Antibody Fv variants against the acetyltransferase YitI

The site studied on YitI, a bacterial acetyltransferase of the GNAT family, poses a mixed chemical problem. Leucines and a valine lie beside lysines and glutamates on a surface made mostly of helix and loop, so a binder must cover nonpolar side chains while leaving charged and polar groups with water or a partner. The binder here is a 226-residue antibody Fv. All structures and binding outcomes below come from a structure prediction model, not from measurement.

Target sequence: MIKEITAQETLLVRNLVLRPGKLVETCSFDGDNLEQTKHFGYYEGKKIVGIVSVYKNKNSTFKSPNQYQVRGMAILEEFQEKGFGKLLMKHCKDYLISNQASLIWFNAREAAVPFYEKLGYTKNGLPFAIANVGIHFLMFKNL

Starting Fv: VH: QVQLVQSGAEVKKPGASVKVSCKAFGYTFTDYGIHWVRQAPGQGLEWVGWIDAVNGETNYAQKFQGRVTMTRDTSISTAYMELSRLRSDDTAVYYCARNGDKNIGFAIWGQGTMVTVSS VL: DIQMTQSPSSVSASVGDRVTIACRASESILLFLNWYQQRPGKAPQLLIYAADFLESGVPSRFSGSGSGTDFTLTINSLQPEDFATYYCQQNYKSPFTFGGGTKLEIK

This is the structural model for those sequences.
């Protein structure tokens, strides 16, 4: 079951999956508490096992109005490969369409590109490195 | 096997400094920061601070701010904790610890270093 | 600083008993609560992380519960090797404070 959650409720999964070995207080993202920002959690019983966040942020590569960035897609290891990431991304897309967004964009880790391509997202341009994180691609979808 | 091995026991006079080492084995040292925790004889556990192994950024408990310095040497996979202006109530076992591979708890602990401060 | 209040400070129990240990945080720590076991003269060992996740190799008779401010460690069917001191710890906000400990003794 997918629900809107607080920024604070994302921190455990962000820490376990996205920032292992770091302090939990470093797992906040800029803009987490802005009114236009939304966080979604996939629940198994009373536990959040997967997360994703959407931010009202423009990327200058795109000319579309009302752009939103997806960040922090993460699923706890024991719950991966069960389609939960697909459901979270669909929920984000449906939410953003109902809020008149025209474009979703995000920076995907190289290993995750095939997952997003199967969901209908497209690479834009060449890969780039993010220091201490690895090779990424800008990906997007017009809504 | 993932392991943290600490330097041996130290006896110091009040006002001196002590530097405890913590050498890491069995993993890429820069992937995890190192926590320091102390325990006075017969007492509970007290968090001292943390150091990020990759960039050396530190976070100290306010109680130790100004007296503790945490450093690391990535070339020998070793973290250090130095405590200055020692007092008798700094007598404790000092542990280094690391998060588990996929958890937020301290799953990996050094064996501890006894630091005794006496005149 | 977030204070962690642990109760009871000691408990006497028999092999086979069910024991519960409580831990209360002075403010919400969400699920960022860990439990450790410490035998005399040894470093602490992680039992439970993130309130209720069992660390690898820890017997299933150990369990954790709670969220927010109130947490519980439960030992079902106490064994002789379980006589130790137990600590809770929050790692939501530095300094990452510990509870005062609960000493578990055999009756």
């Amino acid at each position: 079951m997918i629900k809107e959650i607080t920024a604070q409720e994302t921190l455990l999964v962000r820490n376990l999956v996205l920032r292992p070995g770091k302090l939990v207080e470093t797992c906040s993202f800029d803009g987490d508490n802005l009114e236009q920002t939304k966080h979604f959690g996939y629940y198994e019983g009373k536990k959040i096992v997967g997360i994703v966040s959407v931010y009202k942020n423009k990327n200058s590569t795109f000319k579309s109005p009302n752009q939103y960035q997806v960040r922090g897609m993460a699923i706890l290891e024991e719950f991966q490969e069960k389609g939960f990431g697909k459901l979270l991304m669909k929920h984000c897309k449906d939410y953003l369409i109902s809020n008149q967004a025209s474009l979703i964009w995000f920076n995907a880790r190289e290993a995750a590109v095939p997952f997003y391509e199967k969901l209908g997202y497209t690479k834009n341009g060449l890969p780039f490195a993010i220091a201490n994180v690895g090779i990424h691609f800008l990906m997007f979808k017009n809504l | 096997q993932v392991q943290l091995v600490q330097s041996g026991a130290e006896v110091k006079k009040p006002g001196a400094s002590v530097k405890v080492s913590c050498k890491a084995f069995g993993y890429t040292f820069t992937d995890y920061g190192i926590h320091w925790v102390r325990q006075a004889p017969g007492q509970g556990l007290e968090w001292v601070g943390w150091i990020d192994a990759v960039n050396g950024e530190t976070n100290y408990a306010q109680k130790f701010q100004g007296r503790v310095t945490m450093t690391r040497d990535t070339s020998i996979s070793t973290a250090y904790m130095e405590l200055s202006r020692l007092r008798s109530d700094d007598t404790a076992v000092y542990y280094c610890a690391r998060n588990g591979d996929k958890n937020i708890g301290f799953a990996i602990w050094g064996q501890g270093t006894m630091v005794t401060v006496s005149s | 600083d977030i204070q962690m209040t642990q109760s009871p400070s000691s408990v006497s129990a028999s092999v086979g008993d069910r024991v519960t240990i409580a831990c209360r945080a002075s403010e919400s720590i969400l699920l960022f609560l860990n439990w450790y076991q410490q035998r005399p003269g040894k470093a602490p060992q992680l039992l439970i992380y993130a309130a209720d996740f069992l660390e690898s190799g820890v017997p299933s008779r150990f369990s954790g519960s709670g969220s927010g401010t109130d947490f519980t460690l439960t030992i079902n069917s106490l064994q002789p090797e379980d006589f130790a001191t137990y600590y809770c710890q929050q790692n939501y906000k530095s300094p990452f404070t510990f509870g005062g400990g609960t000493k578990l003794e055999i009756k």

Binder residues are marked HC (heavy chain) or LC (light chain), and numbering runs sequentially along each chain instead of following an antibody scheme. Each mutant is built on and compared with the running best, initially the starting Fv.

HC I104G removes a CDR-H3 side chain that rests against target Leu12 and Leu16. The mutant is far less likely to bind, by the model. No reliable bound arrangement emerges; glycine probably gives up nonpolar cover of the helix and may also loosen the loop.

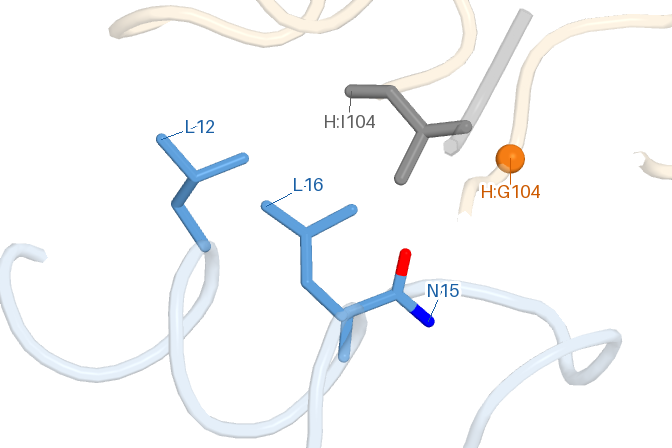
HC I104G with target Leu12, Asn15 and Leu16, showing the old side chain in gray, the new residue in orange and the target in blue. These views use one predicted model apiece and draw its polar contacts as dashes; the text counts only contacts that most of the models share.

HC W50K puts lysine in place of a CDR-H2 tryptophan that lies against target Leu23. It is predicted to be strongly deleterious. The Fv cannot be placed with confidence, which suggests that a flexible, charged chain is a poor substitute for a broad ring beside this leucine.

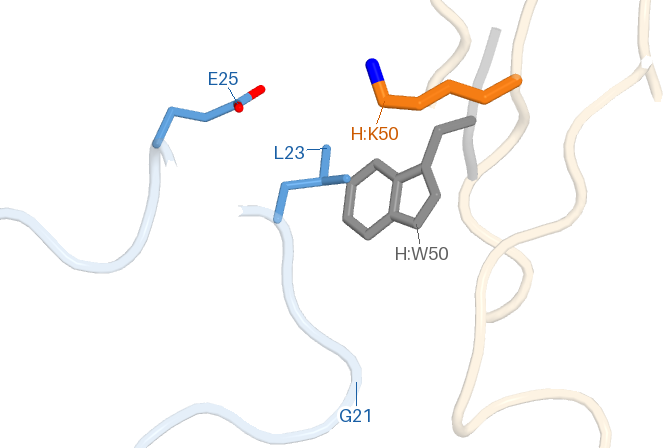
HC W50K with target Gly21, Leu23 and Glu25.

HC D52S replaces the CDR-H2 aspartate that forms a salt bridge with target Lys22. This is expected to hurt badly. The bound geometry becomes uncertain, plausibly because neutral serine cannot preserve the charge pair.

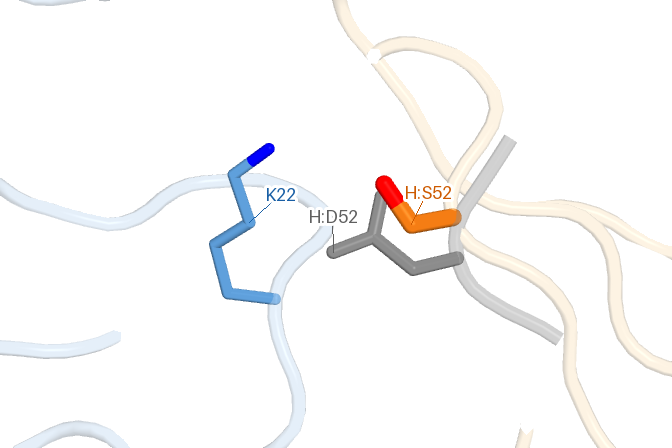
HC D52S beside target Lys22.

HC D52Y exchanges the same partner of target Lys22 for tyrosine. The change is computed to be highly unfavorable, again without a dependable complex. Since small and large neutral residues both fare poorly, the lost charge is the likeliest shared cause in this background.

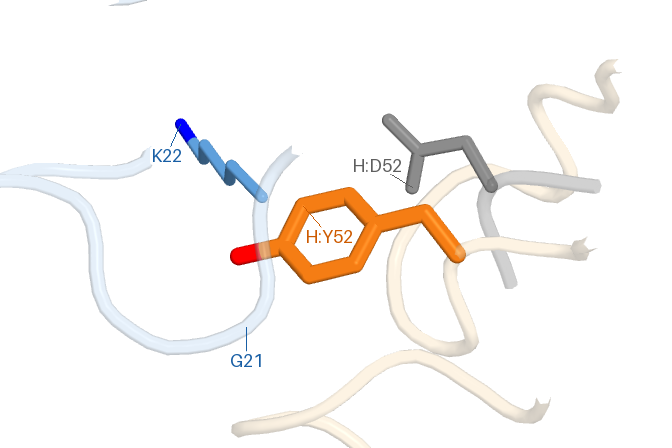
HC D52Y with target Gly21 and Lys22.

LC F32M substitutes methionine for a CDR-L1 phenylalanine touching target Leu11, Leu12 and Val24. It is predicted to be about neutral, and the starting Fv remains the running best. Methionine reaches the same residues, apparently serving as a nonpolar stand-in. Elsewhere, packing is gained on target Lys22 and Val24 and lost on Leu12 and Leu16.

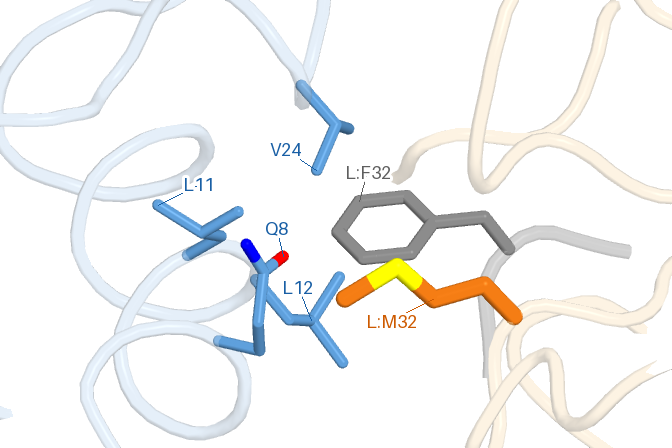
LC F32M with target Gln8, Leu11, Leu12 and Val24.

LC F53Y adds a hydroxyl to a CDR-L2 ring that leans on target Lys47. The substitution is predicted to be beneficial and enters the running best. Tyrosine keeps that contact and also meets target Leu12, while HC Lys102 stops packing against target Glu77. A ring with a polar tip plausibly suits this border between nonpolar and charged surface.

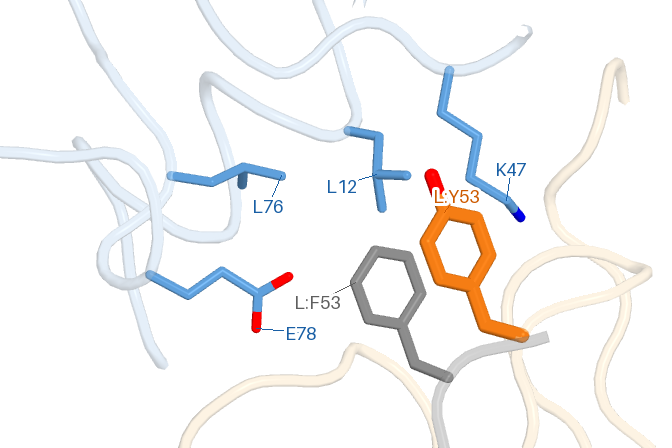
LC F53Y with target Leu12, Lys47, Leu76 and Glu78.

HC G33Y installs a ring at a CDR-H1 glycine whose backbone hydrogen-bonds to that of target Gly21. The mutant is more likely to bind, by the model, and becomes the running best. Tyrosine lies against target Lys22 and Leu23, and the Fv shifts on the target. Hydrogen bonds form between HC Asp31 and target Lys22 and between HC Asn99 and the Gly21 backbone, and LC Phe32 reaches target Asn15. The HC Asp52 salt bridge is lost, along with contacts from HC Tyr32 and Asn59. Fuller coverage of the target loop probably outweighs these losses, so that salt bridge seems dispensable in the new arrangement.

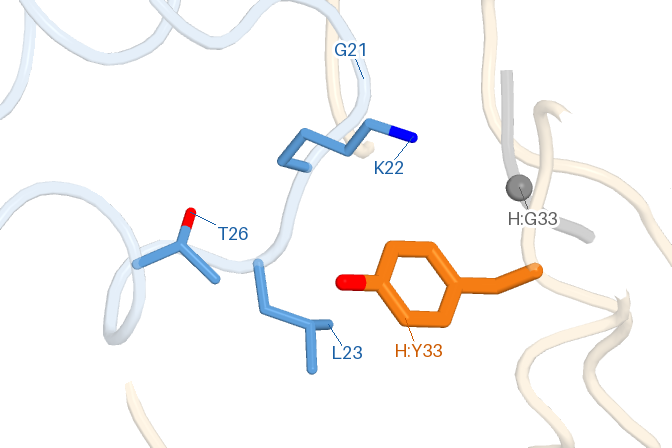
HC G33Y with target Gly21, Lys22, Leu23 and Thr26.

HC N99T alters the CDR-H3 asparagine that now touches target Gly21 and hydrogen-bonds to its backbone. It is computed to be unfavorable and is not kept. Threonine only grazes Gly21, and LC Tyr53 loses hydrogen bonds that it makes to target Lys47 and Glu78 in the running best. The shorter, branched side chain probably cannot reach as the amide does.

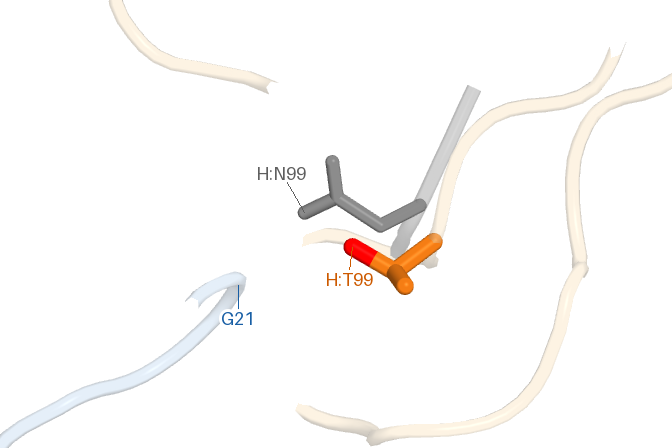
HC N99T beside target Gly21.

HC N99G removes that same amide from its contact with target Gly21. This is expected to hurt, so asparagine stays. Glycine makes no consistent target contact, and the bond from LC Tyr53 to target Glu78 again disappears. Both substitutions point to the value of the hydrogen bond to the target backbone.

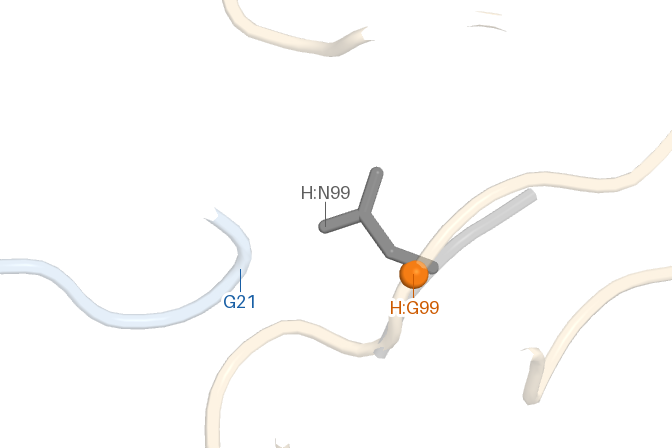
HC N99G beside target Gly21.

LC L31G strips the side chain from a CDR-L1 leucine that contacts target Leu12. The change is computed to be favorable and is carried forward. Glycine scarcely meets Leu12, but LC Leu30 now rests on target Leu11 and LC Ala50 on target Leu16. Polar links are lost from HC Asp31, HC Lys102 and LC Tyr53 to target Lys22, Glu77 and Lys47, respectively. Less bulk or a freer backbone may let neighboring residues settle against the helix.

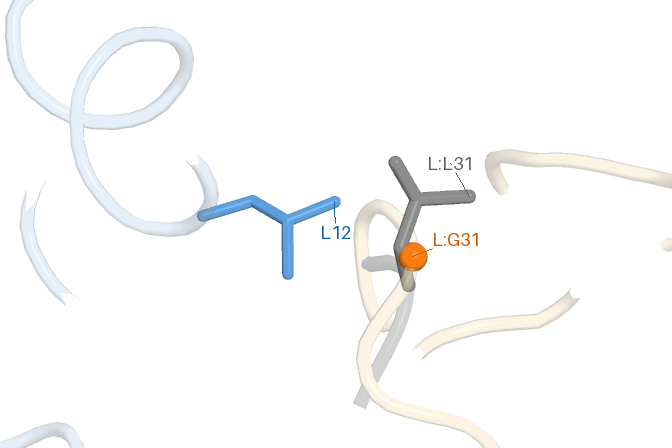
LC L31G beside target Leu12.

HC N103D places a negative charge at a CDR-H3 position that only brushes target Gly21. It is predicted to be deleterious and is dropped. Aspartate remains just as peripheral, but the HC Asn99 hydrogen bond and some packing of HC Tyr33 and Ile104 on the target loop are lost, although the HC Asp31 and Lys102 links return. The charge may act indirectly by changing how CDR-H3 sits.

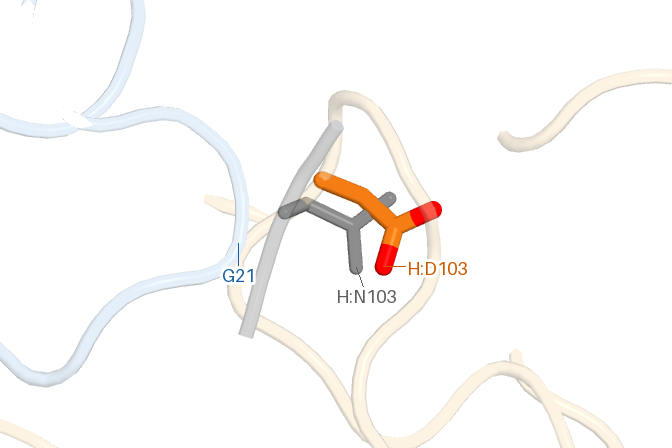
HC N103D beside target Gly21.

LC Y49N shortens a framework residue whose ring covers target Leu16. The mutant is much less likely to bind, by the model. Asparagine hardly reaches the leucine, and HC Tyr33, Asn99 and Ile104 lose contacts with target Gly21 or Lys22. The ring probably both buries Leu16 and helps orient the Fv.

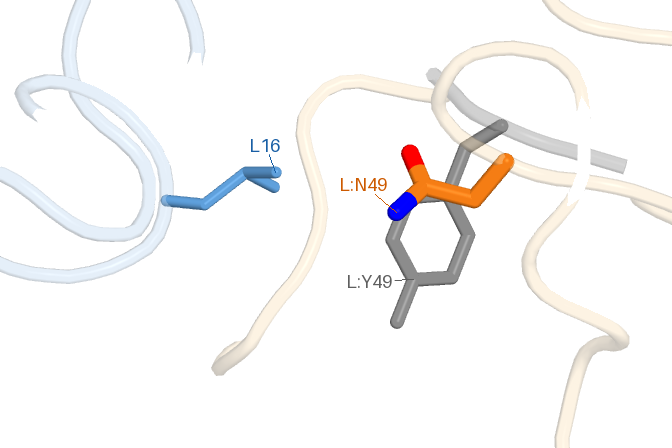
LC Y49N beside target Leu16.

LC F32M is now made in the current running best, where the phenylalanine touches target Asn15 as well as Leu11, Leu12 and Val24. Here it is expected to hurt, and phenylalanine is retained. Methionine holds only Leu12 and Val24, and LC Leu30 also leaves target Leu11. Its earlier neutrality suggests that the breadth of the ring matters more once the interface has rearranged.

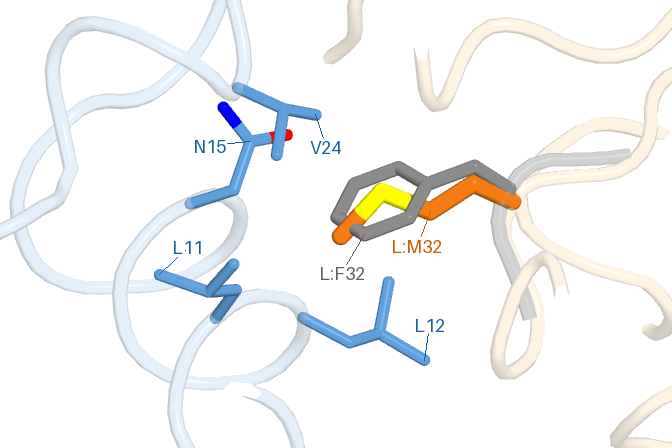
LC F32M with target Leu11, Leu12, Asn15 and Val24.

LC F32E puts glutamate in place of the ring on that same patch. It is computed to be very unfavorable. Glutamate likewise keeps only target Leu12 and Val24, while LC Leu30 and Tyr49 lose target Leu11 and Leu16, respectively. Placing a carboxylate among nonpolar groups likely adds a desolvation cost to the lost packing.

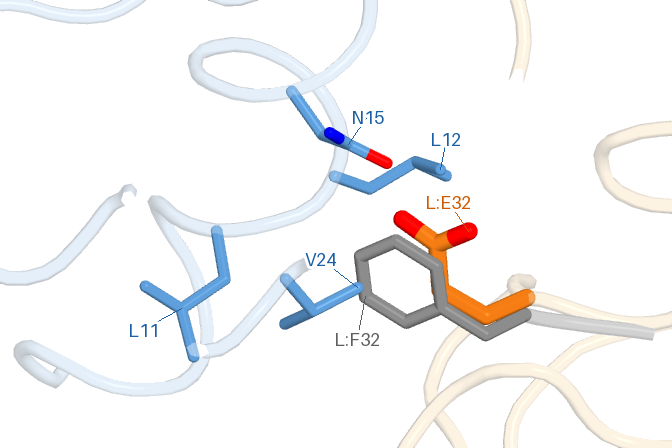
LC F32E with target Leu11, Leu12, Asn15 and Val24.

HC K102W replaces a CDR-H3 lysine that by now only skims target Leu16, Pro20 and Gly21. It is predicted to be deleterious and is not adopted. Tryptophan sits against Pro20 with no changes elsewhere, so the contacts do not explain the result.

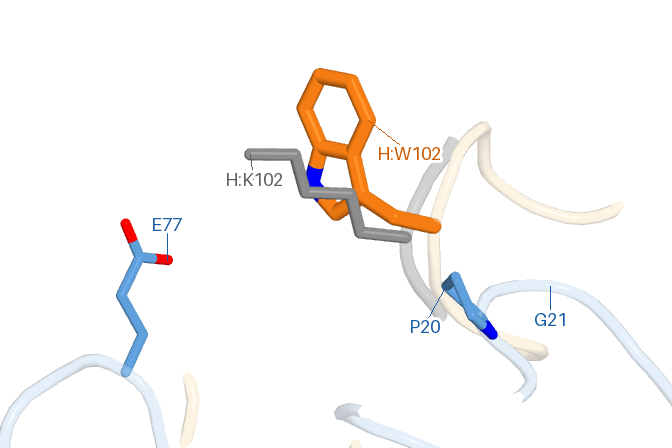
HC K102W with target Pro20, Gly21 and Glu77.

LC A50R introduces a long, charged side chain at the CDR-L2 alanine touching target Leu16. It is expected to hurt severely, leaving the running best unchanged. Arginine contacts target Leu12 and Leu16, and LC Leu30 gains Leu12, but LC Tyr49 loses Leu16. Arginine probably crowds out that ring while bringing charge onto a nonpolar surface.

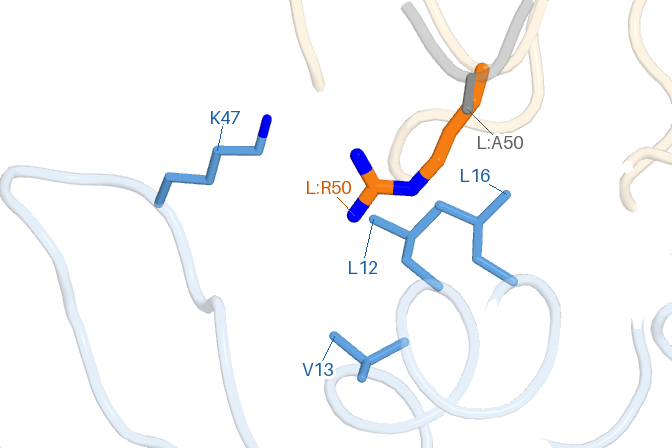
LC A50R with target Leu12, Val13, Leu16 and Lys47.

The best design overall carries LC F53Y, HC G33Y and LC L31G. It is far more likely to bind than the starting Fv, by the model, and its interface is predicted with confidence.

Final Fv: VH: QVQLVQSGAEVKKPGASVKVSCKAFGYTFTDYYIHWVRQAPGQGLEWVGWIDAVNGETNYAQKFQGRVTMTRDTSISTAYMELSRLRSDDTAVYYCARNGDKNIGFAIWGQGTMVTVSS VL: DIQMTQSPSSVSASVGDRVTIACRASESILGFLNWYQQRPGKAPQLLIYAADYLESGVPSRFSGSGSGTDFTLTINSLQPEDFATYYCQQNYKSPFTFGGGTKLEIK

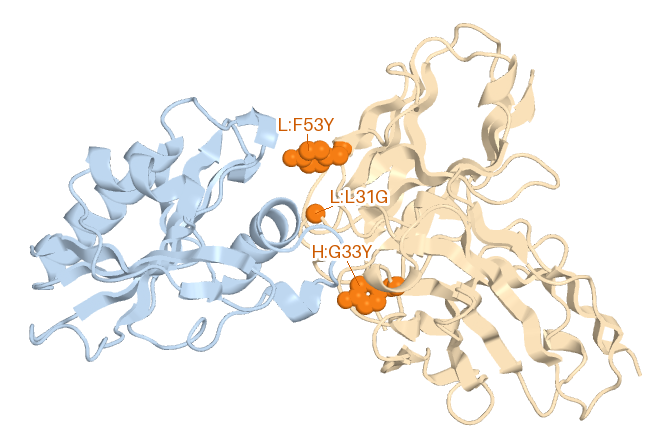
The whole final complex, with the target in pale blue, the binder in pale orange and side chains that differ from the start as orange spheres.

Against this target, the predictions favor aromatic cover of two neighboring patches. On the helical side, LC Phe32 spans target Leu11, Leu12, Asn15 and Val24, while LC Tyr49, Ala50 and Tyr53 gather around target Leu16, with small residues preferred at LC positions 31 and 50. On the loop side, HC Tyr33, HC Trp50 and LC Phe96 meet target Leu23, HC Ile104 lies against target Gly21 and Lys22, and the amide of HC Asn99 hydrogen-bonds to the Gly21 backbone. Polar partners complete the interface, with LC Asp52 paired to target Lys47 and LC Tyr53 hydrogen-bonded to target Glu78. LC Phe96 and Asp52 are never varied, so their roles rest on modelled contacts alone.

The predictions disfavor charge against the target leucines, as at HC position 50 and LC positions 32 and 50, and trimming of HC Asn99, HC Ile104 or LC Tyr49. They also argue against aspartate at HC position 103, tryptophan at HC position 102, and removal of HC Asp52 while it pairs with target Lys22. Because contacts move as substitutions accumulate, a change predicted to be tolerated in one background needs reassessing in the next.